The target is a protein from Campylobacterales annotated as ARF-like 2-binding protein, or possibly one domain of it.

Target sequence: MSEQLITEEFLDTYEGEVLFLSQDLEELVEEIQEGDFTQESLELLNQKILDVSDVFLSSRYTQHVSPIFKEFADMLALMKCEDFKKLDDALEYLCEIVSDINTYINQYFVERSFTDVYLFQDSLKNSIDFLQRSYTCELDGKSEDDGSMVLFLND

Starting design, an 80-residue minibinder: NEEKAEMARELRRKMDEIIQEYRKARRRKRQARRRLKNNDDDDDEEVEILAFLIAILRIEMELLKIEYKKVKQKLRKLLQ

This is the structural model for those sequences.
Amino acid sequence: MSEQLITEEFLDTYEGEVLFLSQDLEELVEEIQEGDFTQESLELLNQKILDVSDVFLSSRYTQHVSPIFKEFADMLALMKCEDFKKLDDALEYLCEIVSDINTYINQYFVERSFTDVYLFQDSLKNSIDFLQRSYTCELDGKSEDDGSMVLFLND
Amino acid sequence: NEEKAEMARELRRKMDEIIQEYRKARRRKRQARRRLKNNDDDDDEEVEILAFLIAILRIEMELLKIEYKKVKQKLRKLLQ
Repeated sequence: MSEQLITEEFLDTYEGEVLFLSQDLEELVEEIQEGDFTQESLELLNQKILDVSDVFLSSRYTQHVSPIFKEFADMLALMKCEDFKKLDDALEYLCEIVSDINTYINQYFVERSFTDVYLFQDSLKNSIDFLQRSYTCELDGKSEDDGSMVLFLND
Repeated sequence: NEEKAEMARELRRKMDEIIQEYRKARRRKRQARRRLKNNDDDDDEEVEILAFLIAILRIEMELLKIEYKKVKQKLRKLLQ
């Protein structure tokens, strides 16, 4: 019992839904990169990440990666598209994380390039945490006109 | 059971066909969206045509998702 058993049946069951999610995620990233990022786009992205979370919740062998996607979706729900207009680095990193998620779900469900569903869990978690810090830190920095001292007193 | 096995193979073939039609519609939508983005002319008629095409392709893609789910449900009931 040293490894999680993921049956071909689970992967076959959700391959089609993952293909649809992957296309939707790719389109959202393309829209963002072309400058067509709106609050509706952010809300739709949030919903698609929740859908990814739901897919992984559907099997007891994969359900434990689902919280990472739920955490990301909860974080996105608190963000404002308007803030990203001032945060070029955070926006670029958002696109990279979504693209990495898209690659991950395609490799796991469609290409089946690996069997360990947890293979990229730590990397993905670190990327999400970095985006959150970048978003929060850049907003605090930009909202402080002459208050650079506040950034050094941030505990 | 030979009959059930043949029905299952047909349903799986149908599911594969739906995925391929979805990919074709997606490629057409991306192409139309790029033409719309690159249209910095004053051709308002082309903009309306491309926007309509994008809307139709979105509907087609949603209908393909619905059809896929129905075929998958039929396959699941057959294999129970």

The site is mostly helical, running from target D12 to E34 and taking in K48 and the loop residues G35 and D36. G16, L19 and F20 form a nonpolar patch beside Q23, on an otherwise largely acidic surface. The binder faces it with helices 1 and 2, and every substitution is made in the binder. All structures and effects described here are computed, and none has been confirmed by experiment.

## Round 1: positions 23 and 26

The R23->V/R26->S variant is predicted to bind the target better than the starting design and becomes the running best. On helix 1, R23 only grazes target L19, whereas V23 packs against target Q23. S26 gives up a salt bridge to target E26 but keeps the packing on Q23 and adds a hydrogen bond to it. Binder I19 also reaches target F20. Shorter side chains may let the helix sit closer, although neither substitution can be credited alone.

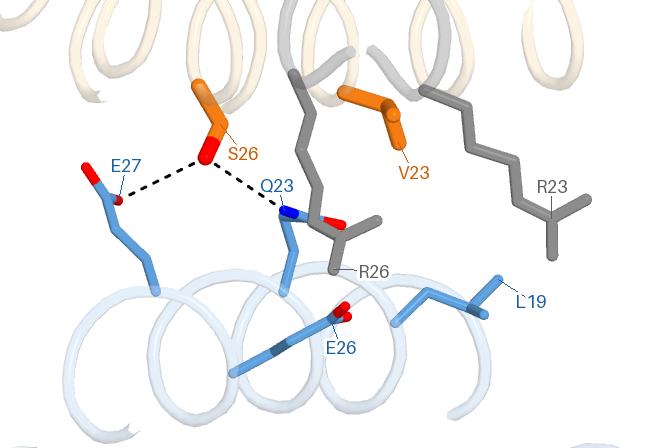
R23->V/R26->S near target L19, Q23, E26 and E27, with old side chains in gray, new ones in orange and target residues in blue. Dashes in these pictures mark polar contacts in a single prediction; the description keeps to bonds found in a majority of the models.

## Round 2: position 69

As a result of K69->R, predicted affinity increases greatly, and the substitution is carried forward. On helix 2, K69 has no stable partner, while R69 forms a salt bridge with target E17. The charge is unchanged, so the gain probably comes from arginine's longer reach and its broad, hydrogen-bonding guanidinium group.

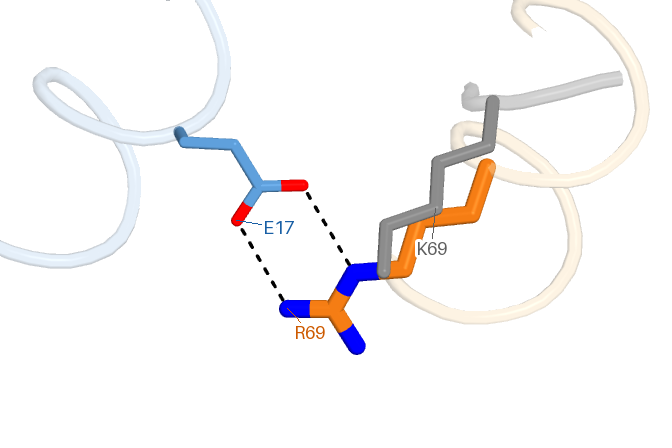
K69->R beside target E17.

## Round 3: position 30

On this prediction, R30->K would make binding much weaker, so the arginine stays. From helix 1, R30 bridges target E26 and E30 and packs against E27. Lysine keeps only the E26 bridge, and binder Y22, V23 and R33 also lose contacts. A single amino group seems a poor replacement for a guanidinium shared between carboxylates.

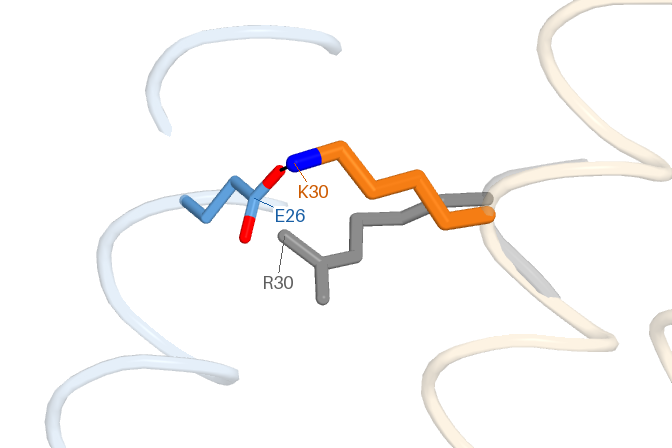
R30->K beside target E26, with the old binder superimposed on the new pose.

## Round 4: position 26

In the S26->A variant, the binder's modeled hold on the target is weaker, and serine is retained. In the running best, S26 now only brushes target Q23 and E27. Alanine packs against Q23, but binder V23 and R30 lose their packing on Q23 and E27, respectively. A hydroxyl may suit these polar surroundings better, though the local contacts do not clearly explain the loss.

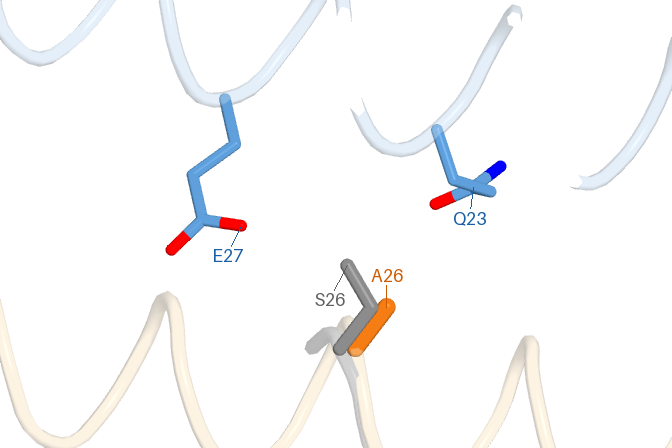
S26->A near target Q23 and E27.

## Round 5: position 22

When Y22->R is modeled, the complex is destabilized, and the substitution is dropped. Y22, on helix 1, packs against target F20 and Q23 and hydrogen-bonds to D24. Arginine keeps the F20 contact, hydrogen-bonds to Q23 and forms a salt bridge with D24, while binder K65 loses its own bridge to D24. The new polar contacts apparently do not make up for the ring's broad packing surface.

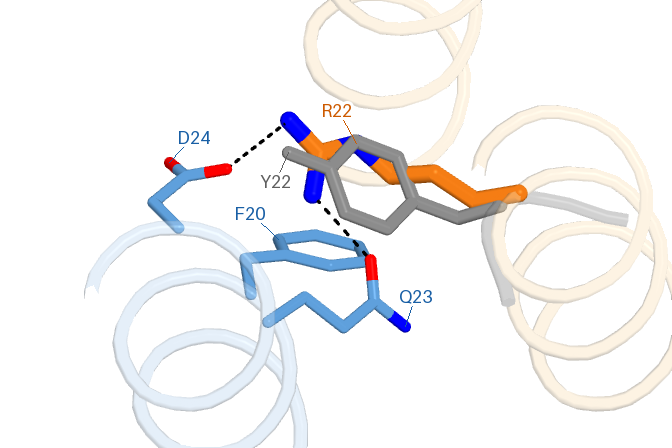
Y22->R among target F20, Q23 and D24.

## Round 6: positions 22 and 65

In comparison to the running best, the binder carrying Y22->A/K65->S shows a large loss of predicted affinity and is set aside. Y22 and helix 2's K65 both pack against target F20 and engage D24, with K65 also lying near the like-charged target K48. The variant has no reliable pose. Shortening both side chains probably uncovers F20, but their contributions cannot be separated.

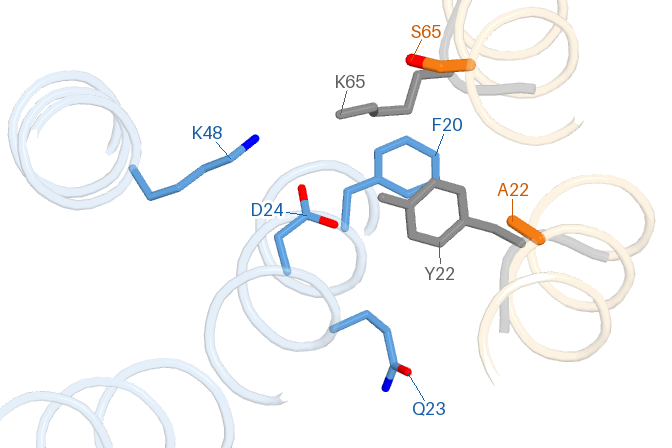
Y22->A/K65->S near target F20, Q23, D24 and K48, with the variant placed on the earlier design's pose.

## Round 7: position 22

The Y22->E variant is predicted to bind the target worse, so tyrosine remains. Glutamate still touches target F20 and hydrogen-bonds to Q23, but loses the packing on Q23 and the bond to D24. Binder V23, R30 and R34 lose contacts too. Since both charges fare worse here, the missing ring is a likelier common cause than charge.

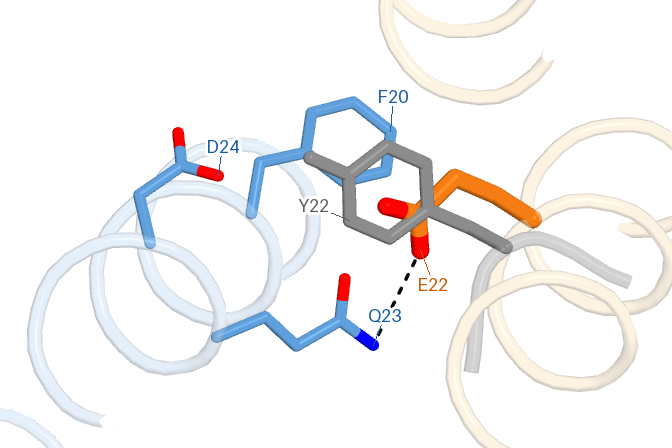
Y22->E among target F20, Q23 and D24.

## Round 8: positions 33 and 37

As a result of R33->N/K37->Q, computed affinity decreases sharply, and neither substitution is kept. On helix 1, R33 bridges target E27 and E31, while K37 bridges D36 and binds the backbone of E34. N33 has no lasting contact, Q37 only skims target D36 and T38, and binder R30 shifts from target E26 and E30 toward E31 and E34. Removing two positive charges together plausibly loosens this end of the helix.

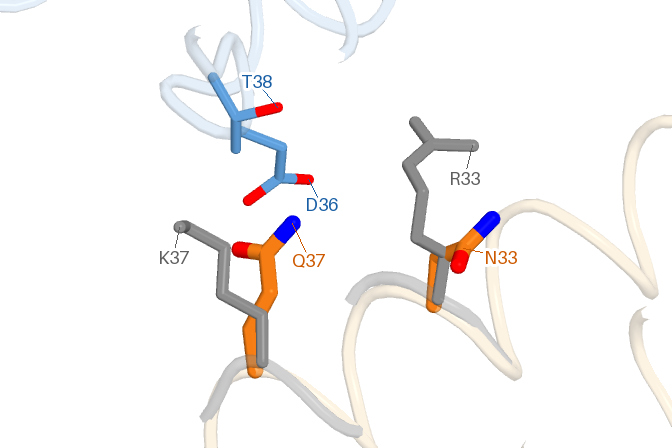
R33->N/K37->Q near target D36 and T38, with the old binder superimposed on the new pose.

## Round 9: positions 65 and 69

On this prediction, K65->M/R69->K would make binding far weaker, and the running best stands. No dependable pose emerges. Methionine cannot form the salt bridge from position 65 to target D24, and lysine at 69 undoes the substitution that engaged target E17. That reversal could explain much of the loss, leaving methionine's own effect unknown.

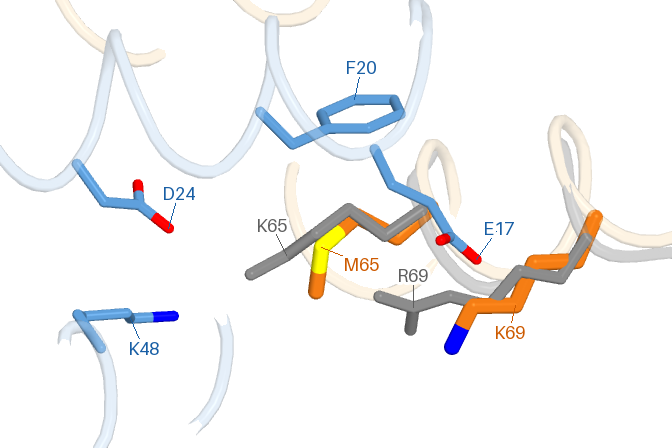
K65->M/R69->K near target E17, F20, D24 and K48.

## Round 10: position 68

In the Y68->D variant, the binder's predicted hold on the target is much weaker, and tyrosine is kept. From helix 2, Y68 lies against target G16 and F20, where glycine's lack of a side chain leaves room for a ring. The variant cannot be placed with confidence. Aspartate would presumably leave this patch uncovered and bring negative charge to an acidic surface.

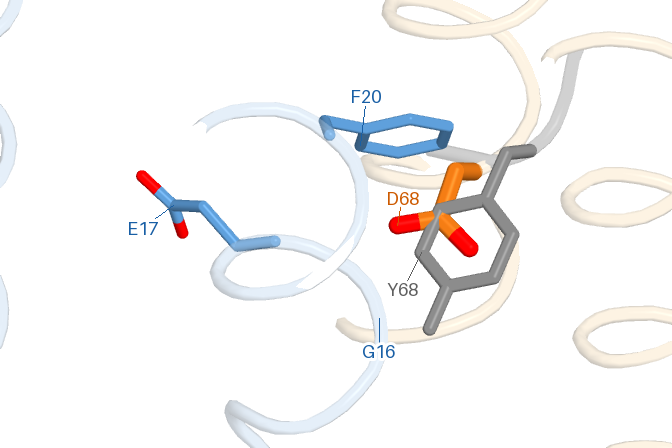
Y68->D near target G16, E17 and F20.

## Round 11: positions 19 and 22

When I19->A/Y22->I is modeled, the complex is strongly destabilized, and the pair is discarded. I19, on helix 1, packs against target L19 and F20, next to the Y22 ring. The variant's pose is uncertain. Both replacements are nonpolar but smaller, suggesting that the patch needs size and shape as well as hydrophobicity.

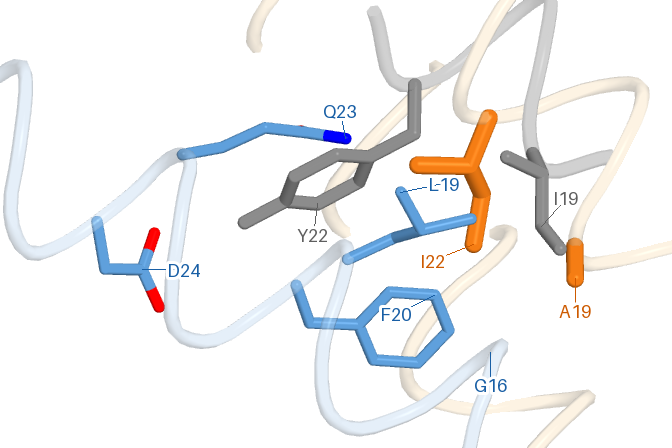
I19->A/Y22->I near target G16, L19, F20, Q23 and D24.

## Round 12: position 65

In comparison to the running best, the binder carrying K65->D shows a steep loss of predicted affinity and is not pursued. A negative charge might seem to suit nearby target K48, but no convincing pose results. Aspartate probably repels target D24, lysine's salt-bridge partner, and is short for packing against F20.

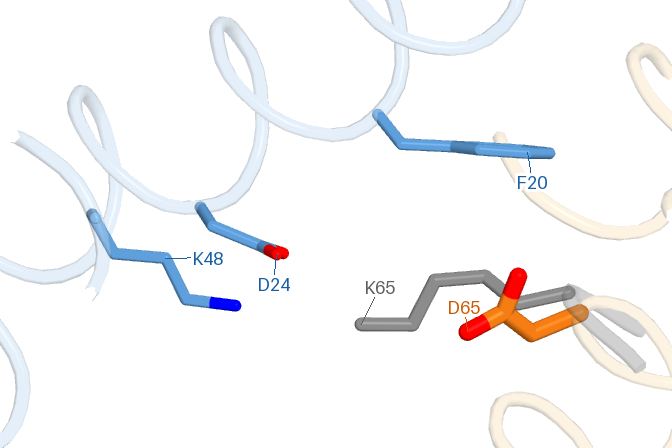
K65->D near target F20, D24 and K48, with the variant placed on the earlier design's pose.

## Round 13: position 65

The K65->E variant is predicted to bind the target far worse, so lysine stays. Glutamate preserves the packing against target F20 but loses the D24 bridge, and a new bridge from binder K72 to target E17 does not compensate. Together with the aspartate result, this suggests that negative charge is poorly tolerated here even when packing survives.

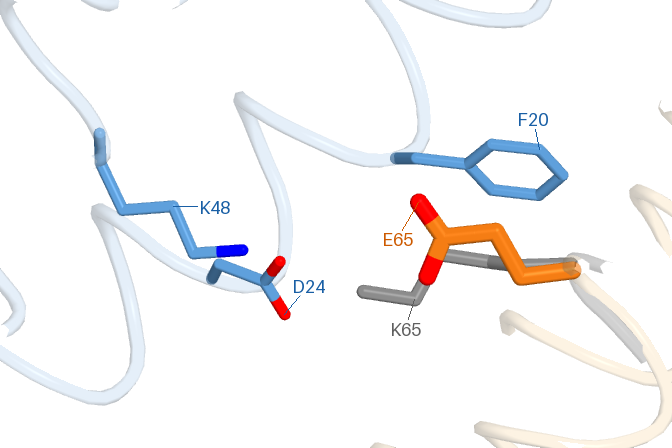
K65->E near target F20, D24 and K48.

## Round 14: positions 22 and 34

As a result of Y22->F/R34->E, modeled affinity decreases, and both substitutions are dropped. Phenylalanine keeps the packing against target F20 and Q23 but cannot hydrogen-bond to D24. On helix 1, R34 bridges target E30, whereas its replacement finds no partner. Binder R30 loses its E30 bridge too, although binder R58 gains bridges to target E27 and E31. The missing hydroxyl, the reversed charge or both could be responsible.

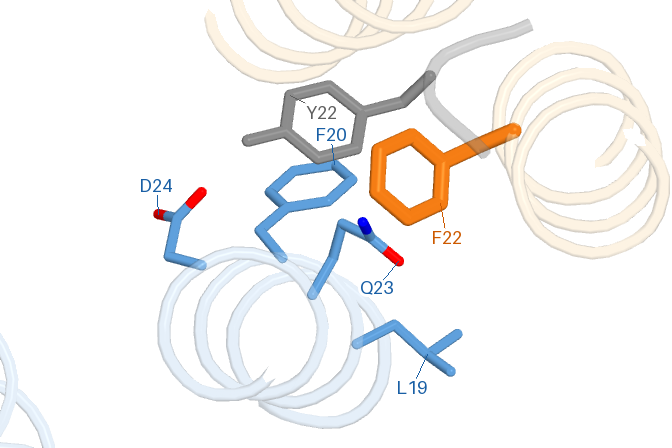
Y22->F near target L19, F20, Q23 and D24.

## Round 15: position 72

On this prediction, K72->L would make binding little different, and the running best is unchanged. K72, on helix 2, packs against target T13 and hydrogen-bonds to its backbone, while leucine makes only glancing contact. These interactions at the edge of the site seem to contribute little.

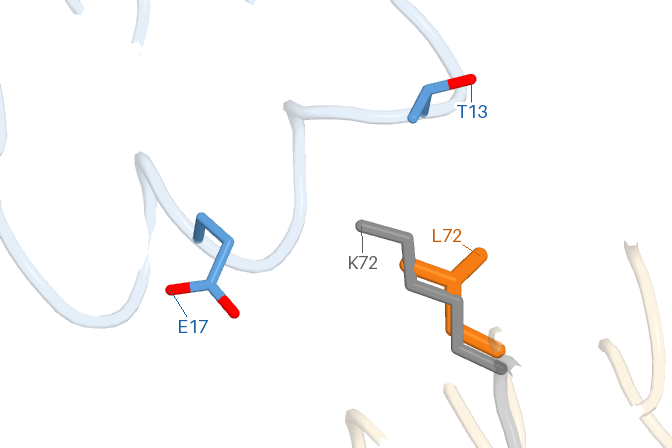
K72->L near target T13 and E17.

## Round 16: position 72

In the K72->Y variant, the binder's computed hold on the target is essentially unchanged, and lysine is retained. Tyrosine packs against target D12 and T13 and hydrogen-bonds to both the backbone and side chain of T13. Binder R76 gains a bridge to target E9, but binder R30 and R34 lose bridges to E26 and E30. The changes may cancel, or position 72 may simply matter little.

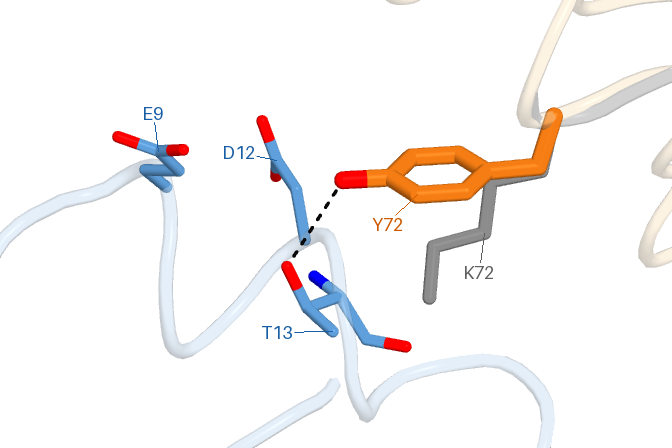
K72->Y near target E9, D12 and T13, with the old binder superimposed on the new pose.

## Round 17: positions 61 and 68

When M61->L/Y68->Q is modeled, the complex is greatly destabilized, and the pair is left behind. The variant yields no trustworthy pose. M61, on helix 2, only brushes target D24 and E27, whereas Y68 covers G16 and F20. Given round 10, loss of the ring is the likelier cause, though leucine is not tested alone.

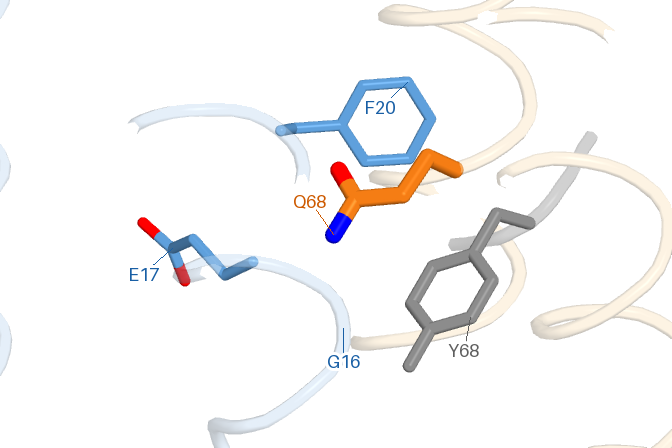
Y68->Q near target G16, E17 and F20.

## Round 18: position 37

In comparison to the running best, the binder carrying K37->N shows a loss of predicted affinity, so lysine is kept. Asparagine replaces the salt bridge to target D36 with a hydrogen bond and no longer contacts target E34. This acidic helix end and loop appear to favor a long, positive side chain.

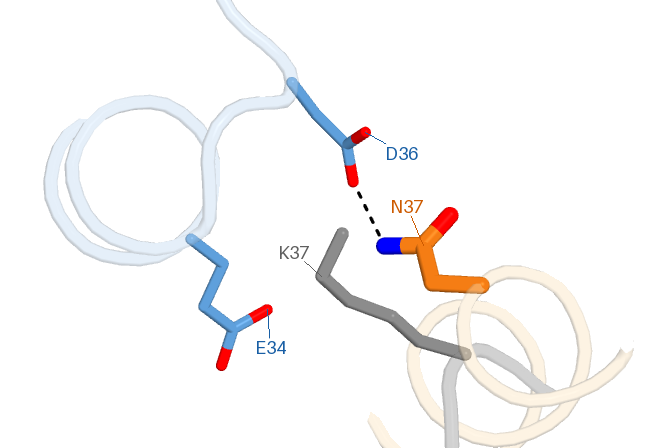
K37->N near target E34 and D36.

## Round 19: position 33

The R33->H variant is predicted to bind the target better and becomes the running best. Histidine gives up the bridges to target E27 and E31 and only grazes E27. Elsewhere, binder S26 gains packing on target Q23 and a hydrogen bond to E27, and binder R27 takes over the E26 bridge from R30. K37 loses its packing on target E34, and K65 its bridge to D24. The smaller side chain may let helix 1 settle differently, but the contacts do not fully explain the gain.

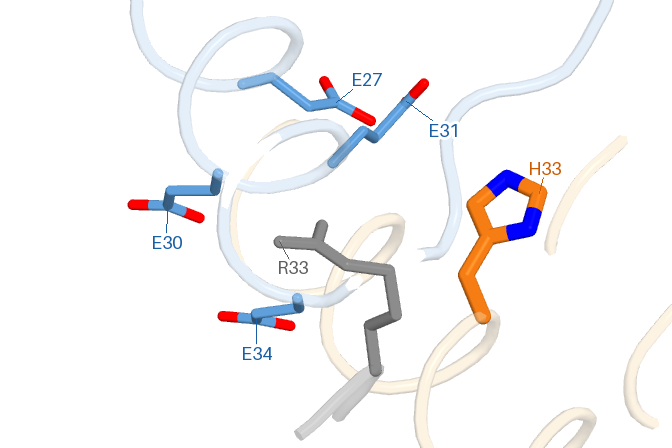
R33->H near target E27, E30, E31 and E34.

## The resulting design

The best design overall carries R23->V/R26->S/R33->H/K69->R. It is predicted to bind far better than the starting design, with a confidently modeled interface.

Final sequence: NEEKAEMARELRRKMDEIIQEYVKASRRKRQAHRRLKNNDDDDDEEVEILAFLIAILRIEMELLKIEYRKVKQKLRKLLQ

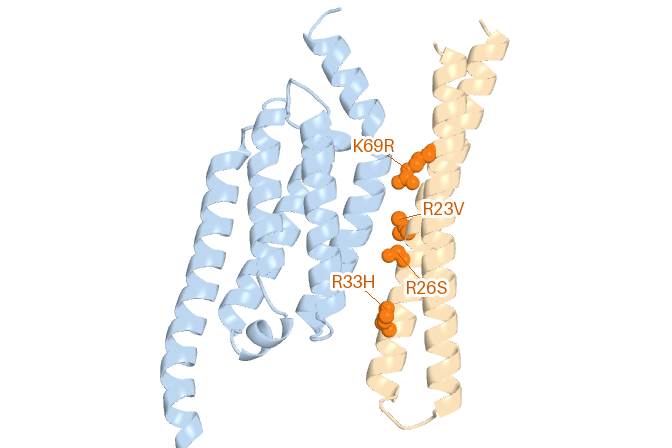
The final complex, with the target in pale blue, the binder in pale orange and side chains that differ from the start as orange spheres.

The predictions favor a binder that covers target G16, L19 and F20 with bulky side chains: isoleucine at 19 and tyrosines at 22 and 68. Beside target Q23, they favor the compact pair V23 and S26. Around this core they favor long, positive side chains, namely R69 for target E17, R30 for the glutamates near E30, and K37 for E34 and D36. Lysine also suits position 65, where it packs against F20, although its bridge to D24 is absent from the best design.

Not every salt bridge is needed, since position 33 does better with histidine than arginine, and position 72 tolerates leucine or tyrosine. The predictions argue against shrinking the core side chains, replacing either core tyrosine with a charged residue, placing an acid at 65, or using lysine in place of arginine at 30 or 69.